# Antibody Fv designs against a Spiroplasma sugar-phosphate isomerase

The target is an RpiB/LacA/LacB family sugar-phosphate isomerase from an unclassified Spiroplasma.

Target sequence: MKIAIGALNVSKEYYEELVKFIEKELKLTVSSKFVDENIVKVNKKINSLLENKFVDLAVMIEPFGIASFMIGSKNKNVICAPACDELTAKMTKRHNNSNLLIIASAITGLEMAKQISKNFLTTPYDGGRHQVRVDMLKSLLEGE

Starting Fv, numbered sequentially along each chain: VH: EVQLEQSGAELMKPGASVKISCKATGYSITDHYMEWIKQRPGHSLEWIGEISLRYEYQYYNEKVKGKVTFTADASSNTAYMQLSSLTSEDSAVYYCARGDKPFEYWGQGTTLTVSS VL: DIELTQSPATLSVTPGDSVSLSCRASQSIFDDLHWYQQKSHESPRLLIKYTSQLMSGIPSRFSGSGSGTDFTLSINSVETEDFGVYFCQQSLIKPYTFGGGTKLDIK

The predicted pose of the binder on its target:
């Protein structure tokens, strides 16, 4: 499994602690990591990596998460999840096949963010009947 | 001032193992990733992988998986790369570098020659 | 893996000439492209990070440009100390990869 993690500069310390948790405690490889001041640039990198299947999952860290959600929602190959708790992170992965987790660093405490990330990164997609709904959501972006 | 000092040249026979050291001065190796890079004569640079002591983390390029092992010793501020089951394909100069993207600080290189 | 293709393989010039070295990526790497110089029997030296950010202590005759898949290292008025091999490197995604190099030779 290949993972990307991006952040805004203002969230850099939070991002570093989360990368440490993912690598040390979860024993997962972060294949692509980057921090920038430009929220559009960071999200374009994340969306491109997901769209071209160079990574399977991505995490975006910014103070409030709203702009990243708006940007990701414009890409039909990105199923973004602005998760605020452990259960939402788990269920969005199981039922929606979400591939982009958005964490609001100014709102979500770091210890909660670790649990959110764990559930998102380690919970498998259930597939089956859920894929019908996912396909219908993607069709909305195609102008249908 | 940041410096990386590598162990000296090695002449080895096929099938042997070798351990190359990279001693850091001017910073603690626990604070940064250590990168390893291979350069065969007349070839480009090939990234082998990295180690972080702080994160208990290692990444190996798939091309070298099973051939290479990274270790490090915080007390001596030294990183190590061990190559096993040496072949002539392992003859190269090996560099360590500090990995704060991109690689600003490089060791002087260690020449490994594997001859039958 | 992201492949970086450098051209030309060798470039012969006279001191005082201006040159451009090309690096092309197999997919967009945005600005995550770095340039190194390697002189004979030496370790690589970082010249430029993130496409265009000149490293401290590197002469201003070096510059970098490009984005996405096409990148250029320019040397305005080559000096004798500039001869050597130049490598581009991407840091967008592991495994990190280098180009094949461009050798800058004296004519």
């Amino acid at each position: 499994m290949k993972i990307a993690i991006g952040a805004l500069n203002v969230s850099k310390e939070y991002y570093e602690e989360l990368v440490k948790f993912i690598e040390k405690e979860l024993k997962l490889t972060v294949s692509s990591k980057f921090v920038d001041e430009n929220i559009v640039k960071v999200n374009k990198k994340i969306n491109s990596l997901l769209e071209n299947k160079f990574v399977d999952l991505a995490v975006m860290i910014e103070p409030f998460g709203i702009a990243s959600f708006m940007i990701g929602s414009k890409n039909k190959n990105v199923i973004c999840a602005p998760a605020c708790d452990e259960l939402t992170a788990k269920m969005t992965k199981r039922h929606n096949n979400s591939n982009l987790l958005i964490i609001a660093s100014a709102i979500t405490g770091l210890e909660m963010a670790k649990q959110i990330s764990k559930n998102f990164l380690t919970t498998p997609y259930d597939g089956g009947r859920h894929q019908v709904r996912v396909d219908m959501l993607k069709s909305l972006l195609e102008g249908e | 001032e940041v410096q990386l000092e590598q162990s000296g040249a090695e002449l080895m026979k096929p099938g042997a193992s070798v351990k190359i050291s990279c001693k850091a001065t001017g910073y603690s190796i626990t604070d940064h990733y250590m990168e390893w890079i291979k350069q065969r004569p007349g070839h480009s640079l090939e990234w082998i992988g990295e180690i972080s002591l702080r994160y208990e983390y290692q990444y190996y390029n798939e091309k070298v998986k099973g051939k290479v092992t990274f270790t490090a010793d915080a007390s001596s501020n030294t990183a190590y790369m061990q190559l096993s089951s040496l072949t002539s394909e392992d003859s190269a100069v090996y560099y360590c570098a500090r990995g704060d993207k991109p690689f600003e600080y490089w060791g002087q290189g260690t020449t490994l020659t594997v001859s039958s | 893996d992201i492949e970086l293709t450098q051209s030309p393989a060798t470039l012969s010039v006279t001191p005082g000439d201006s040159v451009s070295l090309s690096c092309r990526a197999s997919q967009s790497i945005f600005d995550d492209l770095h340039w190194y110089q390697q002189k004979s029997h030496e370790s690589p030296r970082l010249l430029i990070k993130y496409t265009s950010q000149l490293m401290s202590g590197i002469p201003s005759r070096f510059s970098g440009s490009g984005s996405g898949t096409d990148f250029t290292l320019s040397i305005n008025s080559v000096e004798t100390e500039d001869f050597g091999v130049y490598f581009c490197q991407q840091s967008l995604i592991k495994p990190y990869t280098f180009g094949g190099g461009t050798k800058l030779d004296i004519k």

All structures and binding outcomes here are computed predictions, untested by experiment.

## 1. VL Phe30Tyr

VL Phe30, in CDR-L1, lay against the target's helical Lys44, Lys45 and Ser48. After Phe30Tyr, the binder was predicted to hold the target far more loosely than the starting design did. No reliable pose emerged, so the cause is uncertain, though the added hydroxyl may have been hard to accommodate.

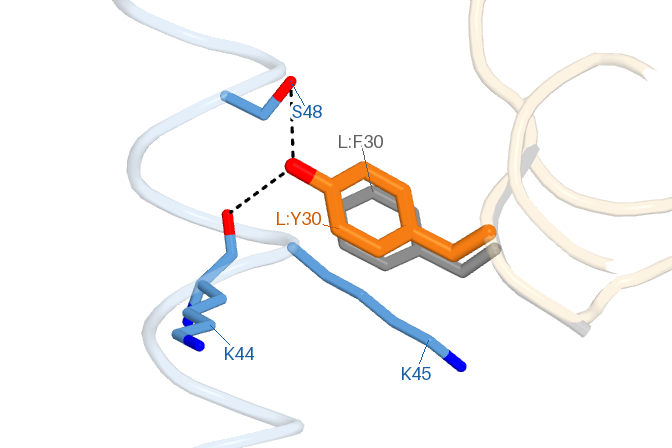
VL Phe30Tyr beside target Lys44, Lys45 and Ser48, with the old side chain gray, the new one orange and target residues blue. The close-ups each come from a single predicted structure, whose polar contacts are dashed; some don't hold up in repeat predictions, and the text doesn't count them.

## 2. VL Asp31Thr

VL Asp31, in CDR-L1, formed salt bridges with target Lys41 and Lys45. Against the working design, still the starting Fv, Asp31Thr was computed to be about equivalent. Threonine made no persistent target contact, suggesting that these bridges contributed little net benefit. Aspartate stayed.

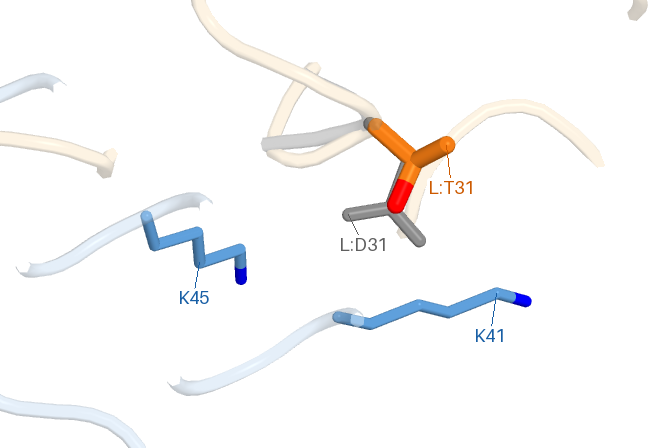
VL Asp31Thr with target Lys41 and Lys45.

## 3. VL Ile93Tyr

VL Ile93, in CDR-L3, nestled against target Ser31, Ser32, Leu49 and Phe54. The binder carrying Ile93Tyr fell far short of the working design in predicted binding. It could not be placed confidently on the target; a long phenolic side chain may have been too large for this site.

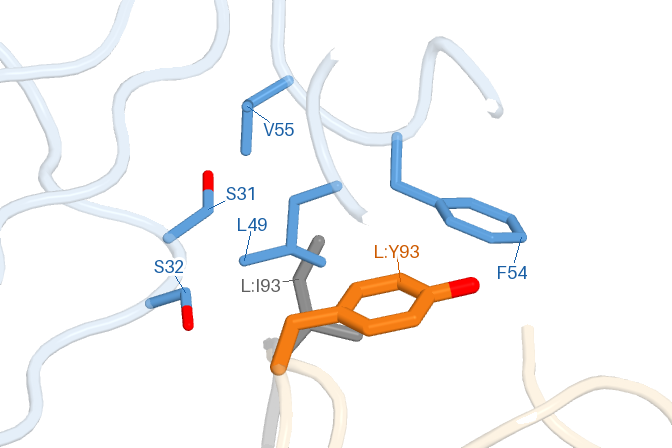
VL Ile93Tyr with target Ser31, Ser32, Leu49, Phe54 and Val55.

## 4. VL Gln27Leu

VL Gln27, in CDR-L1, rested on Phe54 in a target loop. The binder bearing Gln27Leu outperformed the working design in the predictions and replaced it. Leucine touched target Asn52 as well as Phe54, while VL Leu92 gained contact with target Lys45. A hydrocarbon side chain probably suited the aromatic ring better than a polar amide.

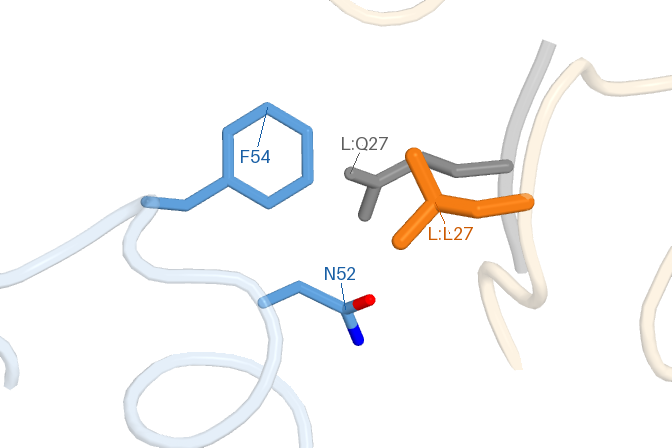
VL Gln27Leu with target Asn52 and Phe54.

## 5. VL Phe30Gln

VL Phe30 still covered target Lys44, Lys45 and Ser48. Taken on its own, Phe30Gln appeared to strongly disfavor modelled binding and was dropped. Glutamine touched both lysines and hydrogen-bonded to the Lys44 backbone, but lost Ser48. Together with the tyrosine result, this suggested a need for a fully nonpolar ring against the lysines' hydrocarbon stems.

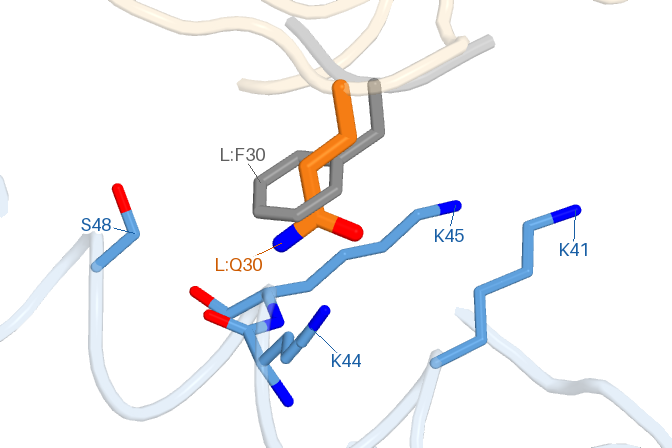
VL Phe30Gln with target Lys41, Lys44, Lys45 and Ser48.

## 6. VH Arg54Glu

VH Arg54, in CDR-H2, placed a positive charge near Lys20 on a target helix. Judged against the working design, Arg54Glu conferred improved predicted binding and was carried forward. Glutamate lay against Lys20 and formed a salt bridge with it, although VL Leu92 lost its contact with target Lys45. Turning repulsion into attraction likely explained the gain.

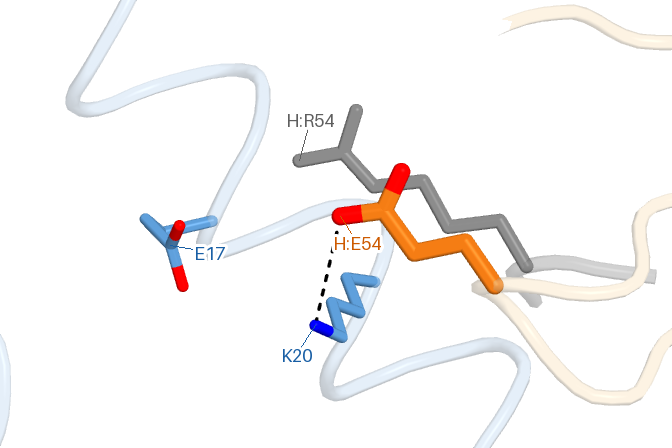
VH Arg54Glu with target Glu17 and Lys20.

## 7. VL Asp31Trp

VL Asp31 was paired with target Lys41 and Lys45. After Asp31Trp, the binder was expected to grip far more weakly than the working design, so aspartate remained. Tryptophan contacted target Glu37 and both lysines, and VL Leu92 regained Lys45. Since threonine had shed the same salt bridges harmlessly, the indole's bulk was the likelier problem.

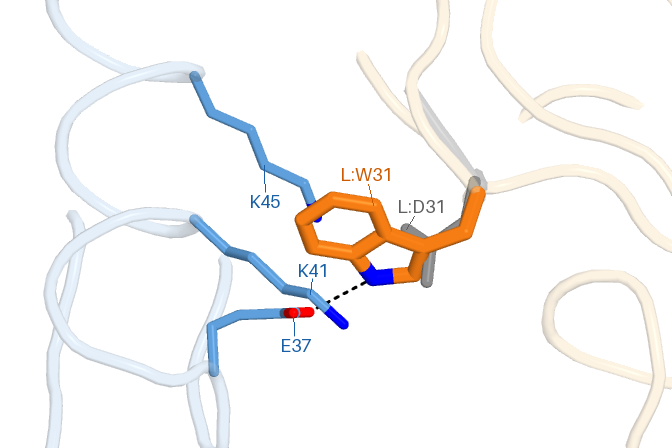
VL Asp31Trp with target Glu37, Lys41 and Lys45.

## 8. VH Tyr55Val

In the working design, CDR-H2 residue VH Tyr55 lay across target Val19, Lys20 and Glu23 and hydrogen-bonded to the Glu16 backbone. Tyr55Val came out roughly equivalent in predicted binding and was not adopted. Valine touched target Lys20 and Lys24; VH Glu56 lost its packing and salt bridge with Lys24, and VL Leu92 picked up target Lys45. The aromatic ring seemed dispensable.

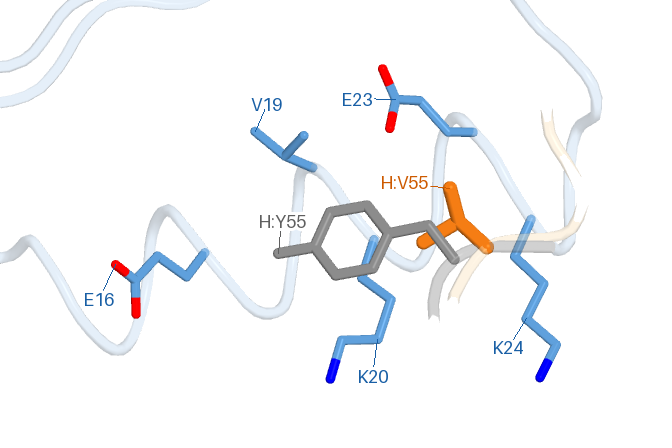
VH Tyr55Val with target Glu16, Val19, Lys20, Glu23 and Lys24.

## 9. VL Asp32Asn

VL Asp32, in CDR-L1, made a salt bridge with target Lys45. The binder carrying Asp32Asn badly underperformed the working design in computed binding and was set aside. Asparagine only grazed Lys45. Because the two side chains are nearly the same shape, the loss probably reflected the missing negative charge.

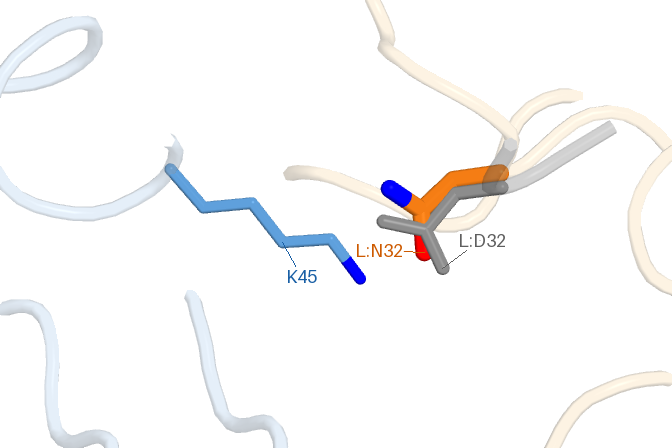
VL Asp32Asn with target Lys45.

## 10. VL Lys94Gln

VL Lys94, in CDR-L3, hydrogen-bonded to the target's Val30 backbone, met Ser31 through packing and a backbone-to-backbone hydrogen bond, and sat near the like-charged Lys33. The binder bearing Lys94Gln was predicted to perform much like the working design, which kept lysine. Glutamine preserved both Ser31 interactions, and VL Leu92 again reached target Lys45. Relief from repulsion may have offset the lost Val30 bond.

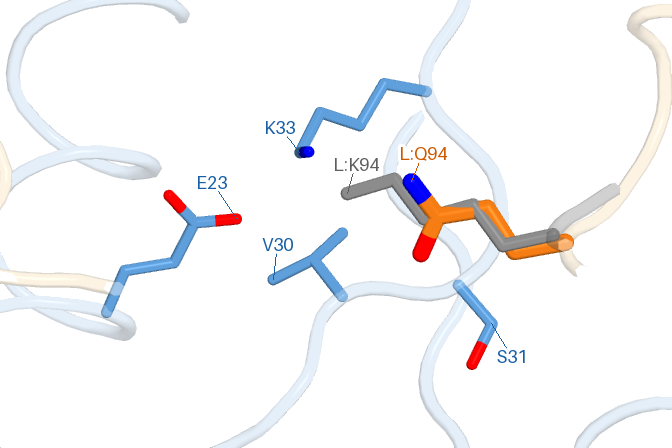
VL Lys94Gln with target Glu23, Val30, Ser31 and Lys33.

## 11. VL Ile93Leu

VL Ile93 now contacted target Ser31, Ser32 and Phe54. By itself, Ile93Leu appeared about neutral for modelled binding, and isoleucine stayed. Leucine kept Ser31 and Phe54 but not Ser32. Set beside the tyrosine result, this suggested that moderate size and aliphatic character mattered more than branching.

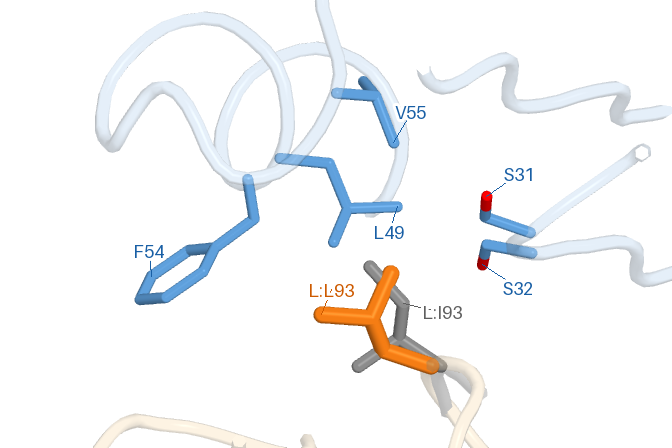
VL Ile93Leu with target Ser31, Ser32, Leu49, Phe54 and Val55.

## 12. VH Tyr55Asn

VH Tyr55 still spanned target Val19, Lys20 and Glu23, with its bond to the Glu16 backbone. Relative to the working design, Tyr55Asn improved predicted binding and was retained. Asparagine stayed against Lys20 and hydrogen-bonded to Glu23, against which VH Tyr33 now also packed. Valine had brought no gain, so the amide's hydrogen bond seemed a better explanation than smaller size alone.

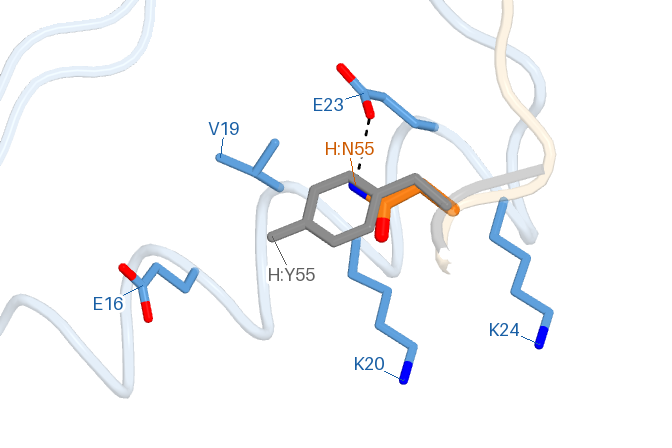
VH Tyr55Asn with target Glu16, Val19, Lys20, Glu23 and Lys24.

## 13. VL Leu92Glu

VL Leu92, in CDR-L3, leaned on target Leu49 and made a backbone hydrogen bond to Ser32. After Leu92Glu, the binder was computed to hold on far more loosely than the working design, and leucine was kept. With no trustworthy pose, the new contacts were unknown, but burying a carboxylate against Leu49 would plausibly be costly.

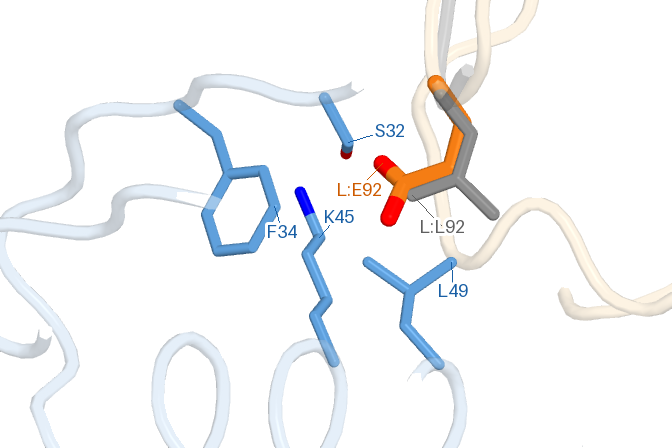
VL Leu92Glu laid onto the earlier design's pose, with target Ser32, Phe34, Lys45 and Leu49.

## 14. VH Lys101His

VH Lys101, in CDR-H3, hydrogen-bonded to the backbone of Lys33 in a target strand. Against the working design, Lys101His was about equivalent in the predictions, and lysine remained. Histidine found no lasting target contact, implying that the original bond added little.

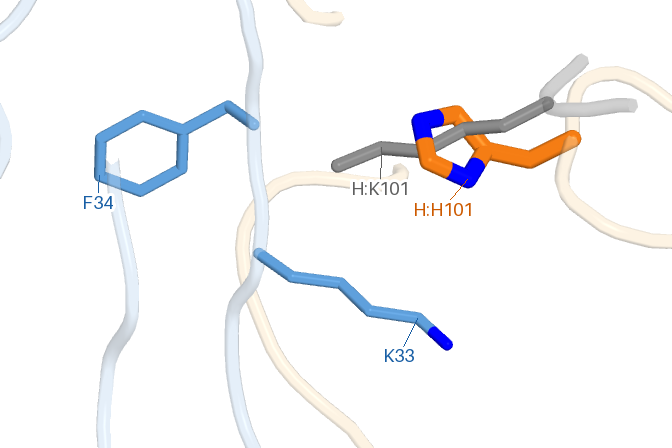
VH Lys101His with target Lys33 and Phe34.

## The final design

The best design combined VL Gln27Leu + VH Arg54Glu + VH Tyr55Asn. It had a confidently modelled interface and was predicted to bind far better than the starting Fv.

Final sequence: VH: EVQLEQSGAELMKPGASVKISCKATGYSITDHYMEWIKQRPGHSLEWIGEISLENEYQYYNEKVKGKVTFTADASSNTAYMQLSSLTSEDSAVYYCARGDKPFEYWGQGTTLTVSS VL: DIELTQSPATLSVTPGDSVSLSCRASLSIFDDLHWYQQKSHESPRLLIKYTSQLMSGIPSRFSGSGSGTDFTLSINSVETEDFGVYFCQQSLIKPYTFGGGTKLDIK

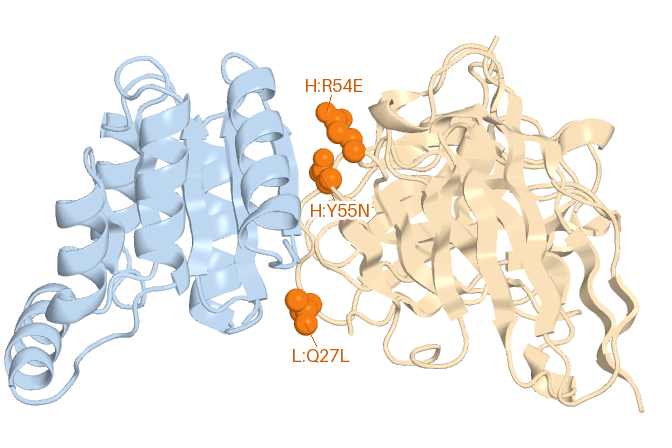
The final complex, with the target pale blue, the binder pale orange and the side chains changed from the start as orange spheres.

## What the predictions favor

Along the target's Lys44–Leu49 helix and the neighboring Phe54, the predictions favor closely fitting nonpolar residues: phenylalanine at VL 30, leucine at VL 27 and VL 92, and isoleucine or leucine at VL 93. They also favor aspartate at VL 32, facing target Lys45.

On the helix bearing target Lys20 and Glu23, they favor polar complementarity: glutamate at VH 54 and a small hydrogen-bonding amide at VH 55. VH Tyr33, Glu56, Tyr57 and Tyr59 also contacted the target but were never varied.

VL 31, VL 94 and VH 101 each tolerated a substitution that removed a polar contact. The predictions argue against bulky aromatics at VL 31 and VL 93, polar groups at VL 30, a carboxylate at VL 92, neutralizing VL 32, and a positive charge facing target Lys20.